**Engineer:** The target is a stress-response A/B barrel domain-containing protein from Tetrasphaera japonica, possibly just one domain of it: MPDPGGHEPKPTRSLTHSTADGRKDTIMAIQQVTLSWLKEPDNEDHIRRLTEAAEKLKEIPGVCEVSIHPCARLGRPSQDETFHSALVVRFESAEAARAYGPHPLHVRAAELSQELTTQVRSYSYEL

The starting binder is a nanobody, numbered sequentially rather than by an antibody scheme: QVQLQESGGGLVQAGGSLRLSCAASGTLFNVDFTGWYRQAPGKEREFVAAIDHRDRLFYADSVKGRFTISRDNAKNTVYLQMNSLKPEDTAVYYCAVRLYDVAEPLPKVYWGQGTQVTVSS

A model of the two together, with the target as the first chain:
């Protein structure tokens, strides 16, 4: 069976080239990881509702990929394994990442997070 | 606690103008954005406009060129100037603010109670 080729490789910032003449054309993709601590970690309905809201984030202009994952509990003492899920969002640009905040699908997800979690930590970085 | 109060709604003829105000009271730490949203009966809430902590402006395509969001920090108030109003702009308009604080590990969205805008043809 051929490999399922369903994932687009993420562009990286370092793929831009500075030519010998010094010209740069850089499109800086942004990735955001949001770690969540759930009020009721075993509540399957809460997990389903968060997952459904996360999946709708792909409809927001400039959002390239969205996924949500449970914490991998590897038993490594240097890792914080207290969070319950990680939401990963890739944006085509910093401008797209900024416009994402007030978008109603994100606001709806944020409201649901406010209802169902005790803590979130969010990090955005360049790709 | 943050409390938001919208005002400035009302009945206006198509082509007219209204200015909505969102006055905030209470403790405002680390505002991410203040936004305007609207909801017509039987429809989902939709985004209208937002202004973030660095005065970046965001507009829905349906209102660009007609609506302007602005902020008066002295009055702790965000405005929505609505020009060239159309019957499809009829809705309850809500403001929302999203706050965060490093010491409070959960960002929160606060909503006003809404102000009715009705645009007659």
């Amino acid at each position: 069976m051929p490999d399922p080729g369903g994932h687009e490789p993420k562009p990286t910032r370092s793929l831009t080239h500075s030519t010998a003449d010094g010209r740069k054309d850089t499109i800086m993709a942004i990735q955001q990881v949001t770690l969540s601590w759930l009020k009721e970690p075993d509540n399957e309905d809460h997990i389903r509702r968060l997952t459904e809201a996360a999946e709708k984030l792909k409809e927001i202009p400039g959002v390239c990929e969205v996924s949500i994952h449970p914490c991998a509990r590897l038993g490594r003492p240097s890792q914080d394994e207290t969070f319950h899920s990680a939401l990963v969002v890739r944006f085509e640009s910093a401008e797209a990442a900024r416009a994402y905040g007030p978008h109603p699908l994100h606001v709806r997800a944020a409201e649901l997070s406010q209802e169902l979690t005790t803590q979130v930590r969010s990090y955005s970085y360049e790709l | 606690q943050v409390q938001l109060q919208e005002s400035g709604g009302g009945l206006v003829q198509a082509g007219g103008s209204l200015r909505l105000s969102c006055a905030a009271s209470g403790t405002l730490f680390n505002v991410d954005f203040t936004g305007w949203y609207r909801q017509a009966p039987g429809k989902e809430r939709e985004f209208v406009a937002a202004i973030d902590h660095r005065d970046r402006l965001f507009y829905a395509d349906s209102v660009k060129g007609r609506f302007t969001i602005s902020r008066d920090n002295a009055k702790n108030t965000v405005y929505l100037q609505m020009n060239s109003l159309k019957p499809e702009d009829t809705a309850v308009y809500y403001c929302a603010v999203r706050l965060y604080d490093v010491a409070e590990p959960l960002p929160k969205v606060y909503w006003g109670q809404g102000t009715q805008v009705t645009v007659s043809s």

How does it sit?

**Analyst:** Every structure and outcome here is a computed prediction, not a measurement. Binder Phe33, Phe47, Ala50 and Phe58 surround target Pro102, whose backbone hydrogen-bonds to binder Tyr37. The CDR3 loop lies against target Gln114 and the strand from Thr118 to Val120. Framework residues Arg45 and Trp111 engage target Glu111.

**Engineer:** Would you keep or drop a design with tyrosine in place of Ala50 and arginine in place of Lys108?

**Analyst:** Drop it; predicted binding suffers badly. In the parent, meaning the best design so far, CDR2's Ala50 rests against target Pro102 and CDR3's Lys108 against target Gln114. The variant has no reliable placement on the target. Tyrosine may be too bulky, but either substitution could be responsible.

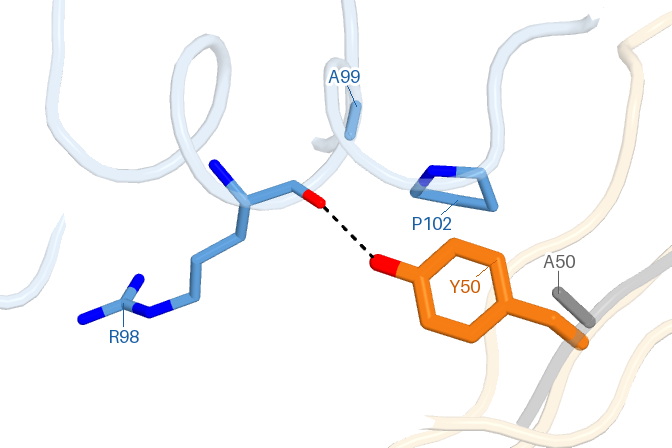
Tyrosine in place of Ala50, with the old side chain gray, the new one orange, and target Arg98, Ala99 and Pro102 blue. Here and below, any dashes link polar atoms that lie close in one sampled model; the discussion ignores those that don't recur across predictions.

**Engineer:** Briefly, what does leucine in place of the binder's Arg98 do?

**Analyst:** It greatly improves predicted binding, and this design becomes the parent. Either side chain at this CDR3 position only grazes target His106 and Ala110. Contacts shift elsewhere: binder Val109 gains target Val107, while binder Tyr37 trades Val107 for Pro104. Plausibly, a long charged side chain is costly beside this largely nonpolar helix face, and leucine lets its neighbors settle.

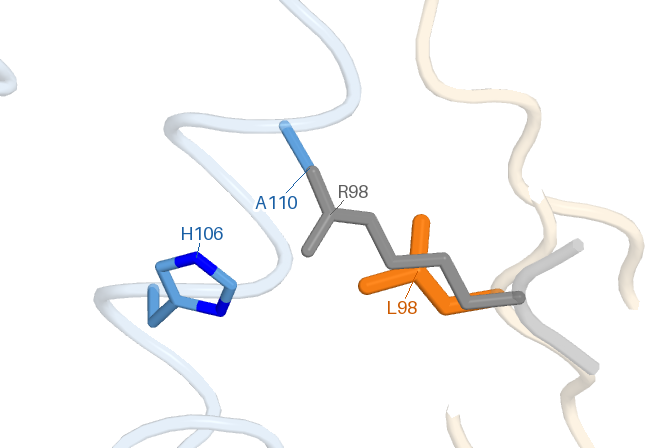
Leucine in place of binder Arg98, with target His106 and Ala110.

**Engineer:** Compared with that parent, does binding improve with aspartate in place of Glu104 and histidine in place of Val109?

**Analyst:** No, modelled binding declines sharply. Aspartate loses a marginal contact with target Thr118. Val109, also in CDR3, lies against target Val107, Ala110 and Glu111, and hydrogen-bonds through its backbone to Gln114. Histidine still bonds to Gln114 but loses Ala110, so its ring may fit the helix poorly, though the two effects aren't separated.

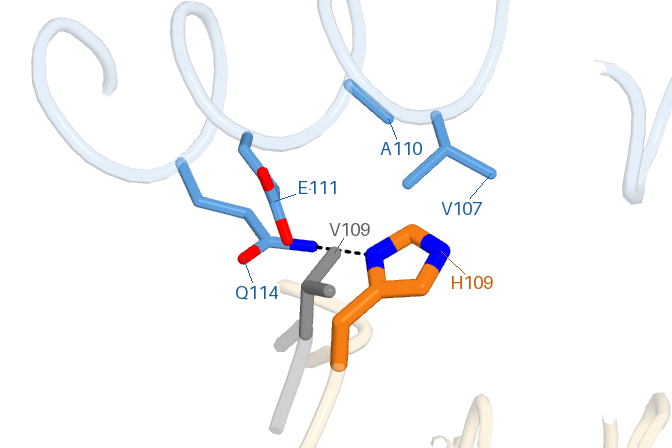
Histidine in place of Val109, with target Val107, Ala110, Glu111 and Gln114.

**Engineer:** True or false: threonine in place of Ala50 favors binding.

**Analyst:** False; it is predicted to disfavor binding strongly. Both residues touch target Pro102, and binder Trp111 even gains target Val107, so the contacts don't explain the drop. Together with the tyrosine design, it suggests that the space beside the proline suits only a very small side chain.

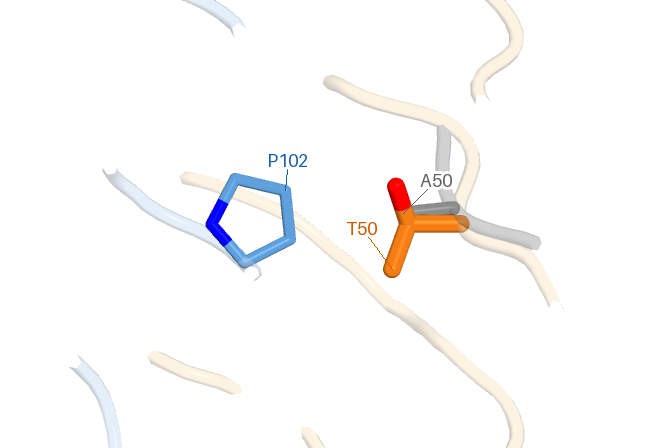
Threonine in place of Ala50, with target Pro102.

**Engineer:** Does glycine in place of Pro107 make a better or a worse binder?

**Analyst:** A worse one, by prediction. This CDR3 proline rests on target Val120, whereas glycine only brushes target Gln114. Its neighbors also lose contacts with target Thr117, Thr118 and Gln119. Proline restricts the backbone and glycine frees it, so the loop may hold its shape less well.

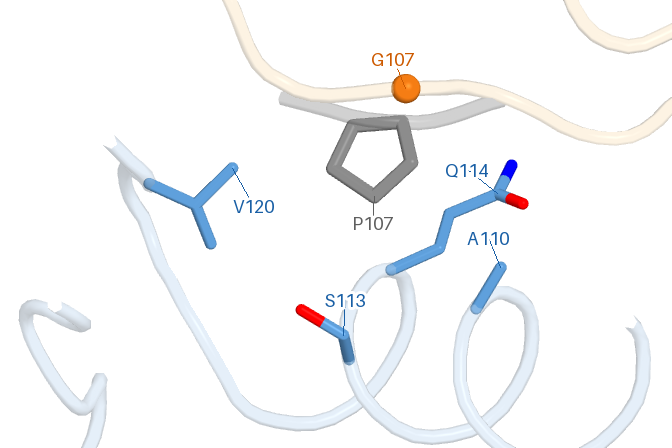
Glycine in place of Pro107, with target Ala110, Ser113, Gln114 and Val120.

**Engineer:** What is expected from tryptophan in place of Phe33 and tyrosine in place of Val109?

**Analyst:** Probably much weaker binding. In CDR1, tryptophan keeps phenylalanine's contacts with target Gly101, Pro102 and Val107. Tyrosine touches target Ala110 and Gln114 but loses Val107, Glu111 and valine's backbone hydrogen bond. The whole binder shifts, which suggests crowding by one or both larger side chains.

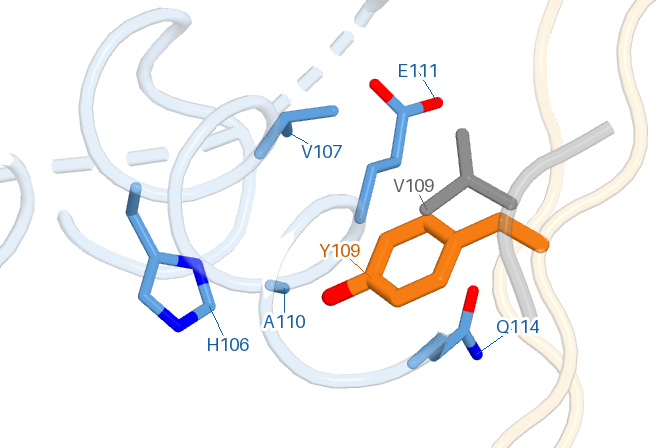
Tyrosine in place of Val109, with target His106, Val107, Ala110, Glu111 and Gln114.

**Engineer:** Keep or drop leucine in place of Phe33 with tryptophan in place of Pro107?

**Analyst:** Either way; predicted binding hardly shifts, and the parent stays. Leucine holds target Gly101 and Pro102 but loses Val107. Tryptophan preserves the contact with target Val120, whose backbone gains a hydrogen bond from binder Tyr100. Gains and losses may cancel, and proline is evidently replaceable in this combination.

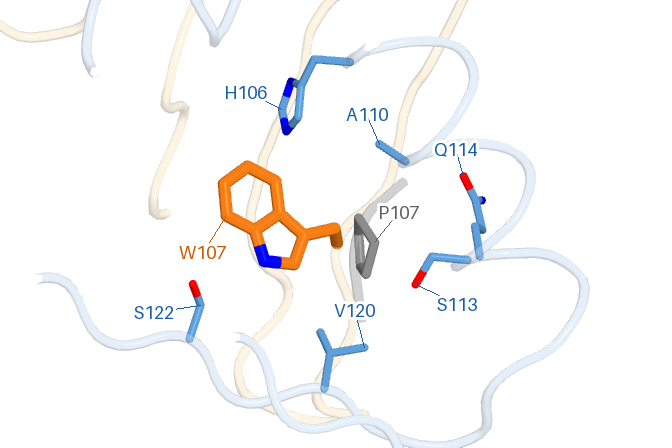
Tryptophan in place of Pro107, with target His106, Ala110, Ser113, Gln114, Val120 and Ser122.

**Engineer:** In short, how does arginine in place of Phe33 affect binding?

**Analyst:** It severely impairs predicted binding. Phenylalanine covers target Gly101, Pro102 and Val107, and with arginine no dependable bound arrangement emerges. That nonpolar patch offers no charged partner, so burying arginine there is probably costly.

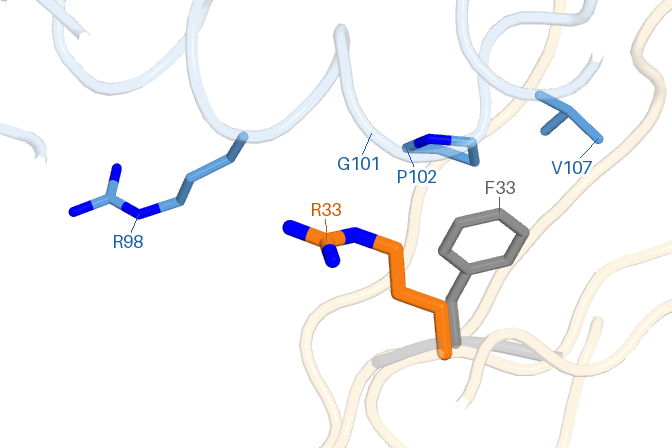
Arginine in place of Phe33, with target Arg98, Gly101, Pro102 and Val107.

**Engineer:** Against the parent, is binding improved by lysine in place of Phe58 and serine in place of Leu106?

**Analyst:** No, computed binding declines. Phe58 in CDR2 touches target Arg98 and Ala99; lysine keeps only Ala99. Leu106 in CDR3 spans target Gln114, Thr117, Thr118 and Gln119, and serine exchanges all that for a hydrogen bond to the Val120 backbone. Lost packing at either site could outweigh the new bond.

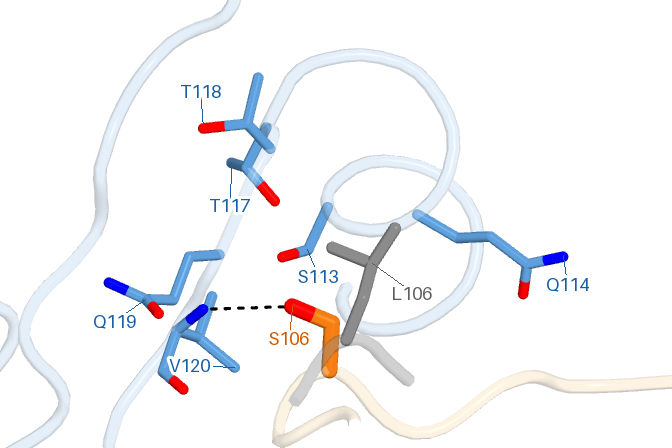
Serine in place of Leu106, with target Ser113, Gln114, Thr117, Thr118, Gln119 and Val120.

**Engineer:** True or false: leucine in place of Phe33 with valine in place of Tyr100 favors binding.

**Analyst:** False; the pair is predicted to disfavor it. Leucine again loses target Val107, and valine in CDR3 gives up tyrosine's light touch on target Val120. The earlier Leu33 design holds level, so either valine hurts here or Trp107 compensates there.

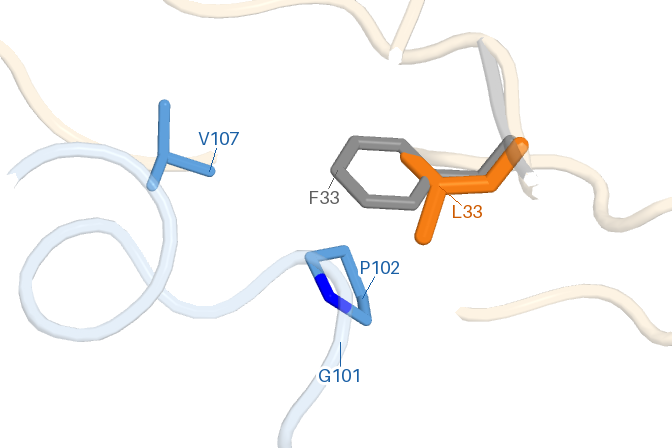
Leucine in place of Phe33, with target Gly101, Pro102 and Val107.

**Engineer:** Is the binder better or worse with serine in place of Arg56 and leucine in place of Val109?

**Analyst:** Neither; it stays comparable in the predictions, so the parent stands. Serine removes a CDR2 contact with target Arg98, along with a positive charge beside it, although binder Arg54 now approaches that residue. Leucine keeps target Glu111 and the bond to Gln114 but loses Val107 and Ala110. The substitutions may offset each other.

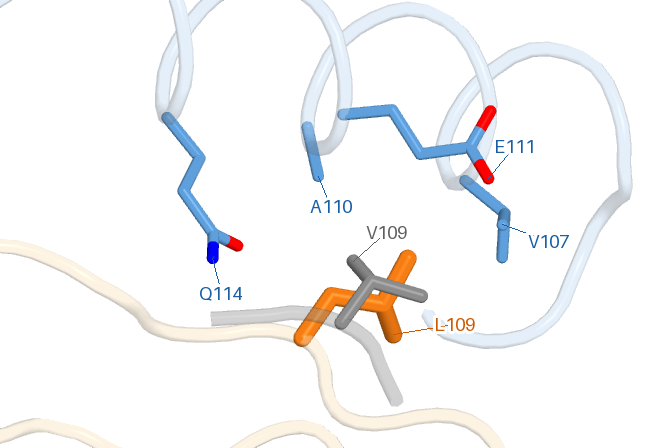
Leucine in place of Val109, with target Val107, Ala110, Glu111 and Gln114.

**Engineer:** What is the expected outcome of leucine in place of Tyr100 and lysine in place of Val109?

**Analyst:** Probably greatly diminished binding. The parent's Tyr100 only skims target Val120, while its Val109 sits against the target helix. The variant's placement is too uncertain to read contacts from. A long, charged lysine may not fit valine's spot, but Leu100 could contribute too.

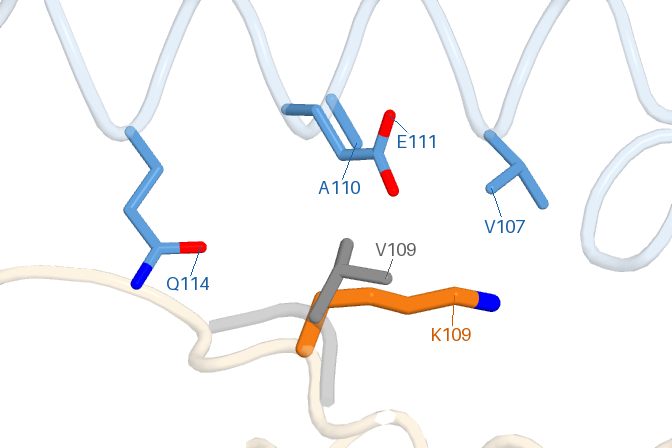
Lysine in place of Val109, with target Val107, Ala110, Glu111 and Gln114.

**Engineer:** Would you keep leucine in place of Val109 on its own?

**Analyst:** Drop it; modelled binding suffers. Leucine again loses target Val107 and Ala110, and a salt bridge from binder Arg45 to target Glu111 apparently doesn't compensate. Compact, branched valine seems to fit this helix better. Since the same substitution holds level alongside Ser56, that serine probably helps there, perhaps by easing charge repulsion.

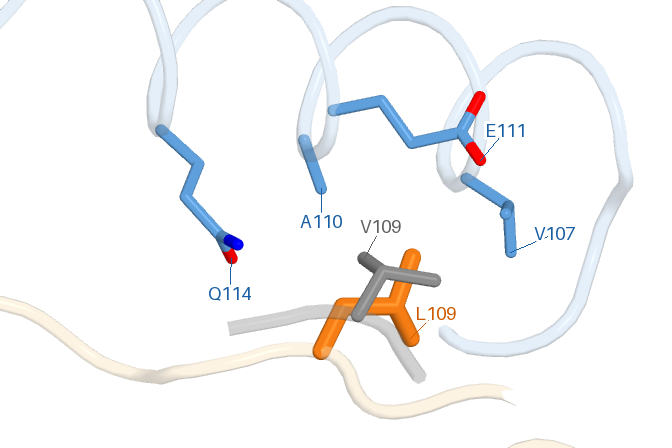
Leucine in place of Val109, shown with target Val107, Ala110, Glu111 and Gln114.

**Engineer:** Briefly, what about lysine in place of Pro105 and leucine in place of Lys108?

**Analyst:** They improve predicted binding, and both carry forward. Lys105 keeps proline's contact with target Gln119 and its backbone-to-backbone hydrogen bond with Val120, while Leu108 still touches target Gln114. Elsewhere, binder Tyr100 bonds to the target's Val120 backbone and binder Leu106 gains Val120, though binder Val109 loses target Ala110. CDR3 may sit better along the strand, but neither substitution can take sole credit.

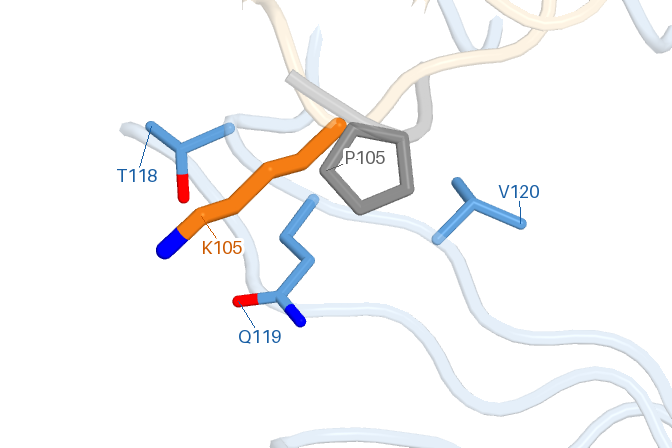
Lysine in place of Pro105, with target Thr118, Gln119 and Val120.

**Engineer:** Relative to this parent, does binding improve with methionine in place of Leu98 and proline in place of Lys105?

**Analyst:** No, it is predicted to decline. Methionine presses on target His106, which leucine only grazes, and proline adds target Arg121 while keeping the backbone bond. Binder Leu106, however, loses target Val120. That loss may matter, but the contacts don't clearly explain the result.

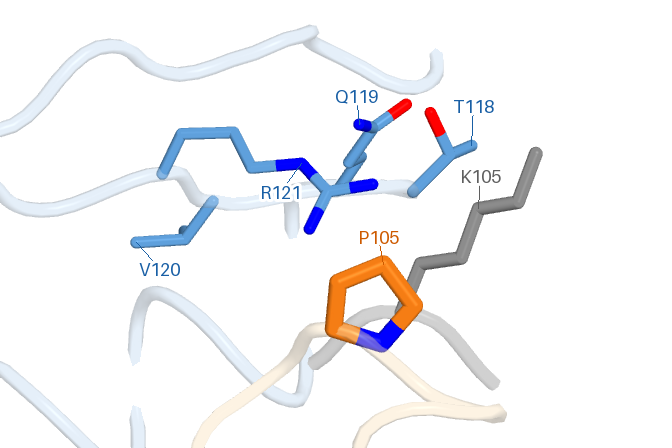
Proline in place of Lys105, with target Thr118, Gln119, Val120 and Arg121.

**Engineer:** True or false: glutamine in place of Phe58 with lysine in place of Leu106 favors binding.

**Analyst:** True, by prediction, and this becomes the parent. Glutamine keeps target Ala99 and replaces packing against target Arg98 with a hydrogen bond to its backbone. Lysine retains target Gln119 and Val120, loses Thr118, and bonds to the backbones of Gln114 and Thr117. Unlike serine, it offers both a long nonpolar stem and a hydrogen-bonding tip. The pair's new bonds may outweigh the like charge of nearby target Lys39.

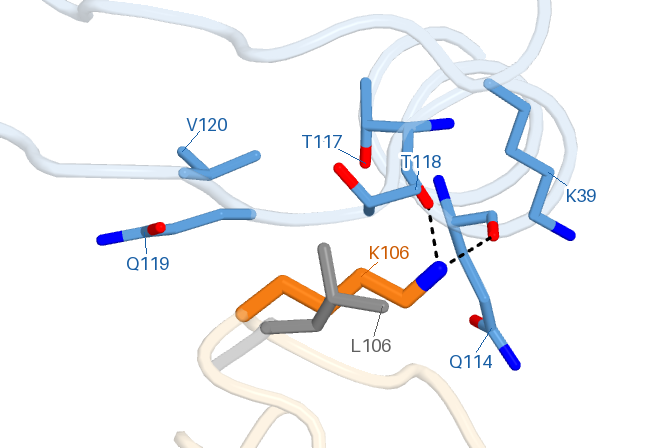
Lysine in place of Leu106, with target Lys39, Gln114, Thr117, Thr118, Gln119 and Val120.

**Engineer:** Do histidine in place of Gln58 and serine in place of Asp101 make the binder better or worse?

**Analyst:** Neither; predicted binding stays comparable, and the parent remains. Histidine trades glutamine's hydrogen bond for packing against target Arg98 and keeps Ala99, perhaps an even exchange. Neither residue at CDR3 position 101 makes a lasting target contact.

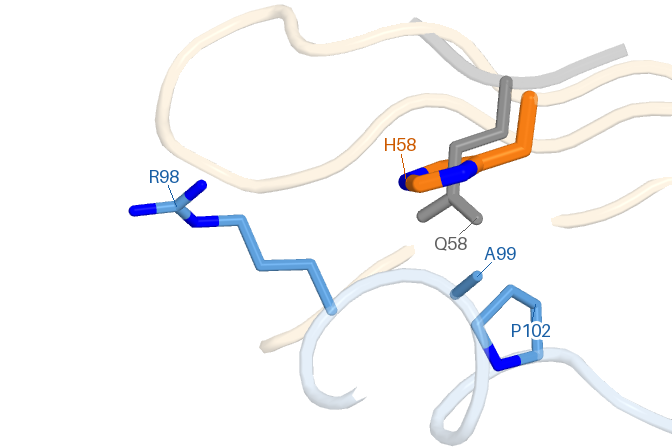
Histidine in place of Gln58, with target Arg98, Ala99 and Pro102.

**Engineer:** Which design is best overall?

**Analyst:** The one carrying Gln58, Leu98, Lys105, Lys106 and Leu108. Its interface is confidently modelled, and it is predicted to bind far better than the start: QVQLQESGGGLVQAGGSLRLSCAASGTLFNVDFTGWYRQAPGKEREFVAAIDHRDRLQYADSVKGRFTISRDNAKNTVYLQMNSLKPEDTAVYYCAVLLYDVAEKKPLVYWGQGTQVTVSS

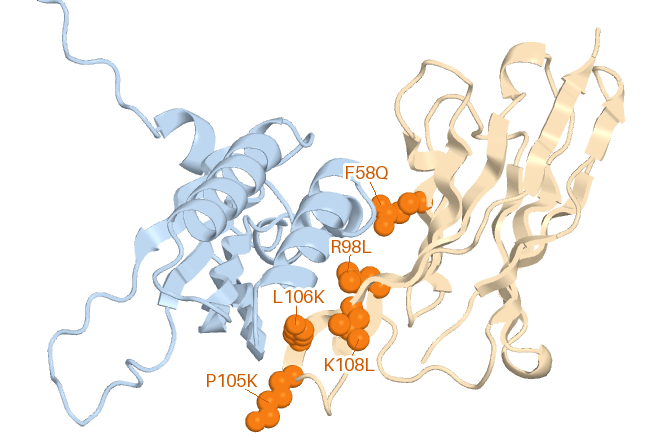
The whole final complex, with the target pale blue, the binder pale orange, and side chains that differ from the start as orange spheres.

**Engineer:** What does this target want from a binder?

**Analyst:** Around target Pro102, the predictions favor the binder's aromatic Phe33, Tyr37 and Phe47 with a small Ala50, although Tyr37 and Phe47 are never varied. Facing the target helix, they favor leucine over arginine at binder position 98, the clearest single gain, and compact valine at 109, with binder Trp111 bonding to target Glu111.

Along the target strand, they favor a backbone hydrogen bond from binder position 105 and a side chain at 107 that covers target Val120. Binder Lys105 with Leu108, and Gln58 with Lys106, help as pairs, the latter adding hydrogen bonds to the target backbone. Histidine also appears acceptable at 58.

In the binder, the predictions argue against arginine at 33, extra bulk at 50, glycine at 107 and larger side chains at 109.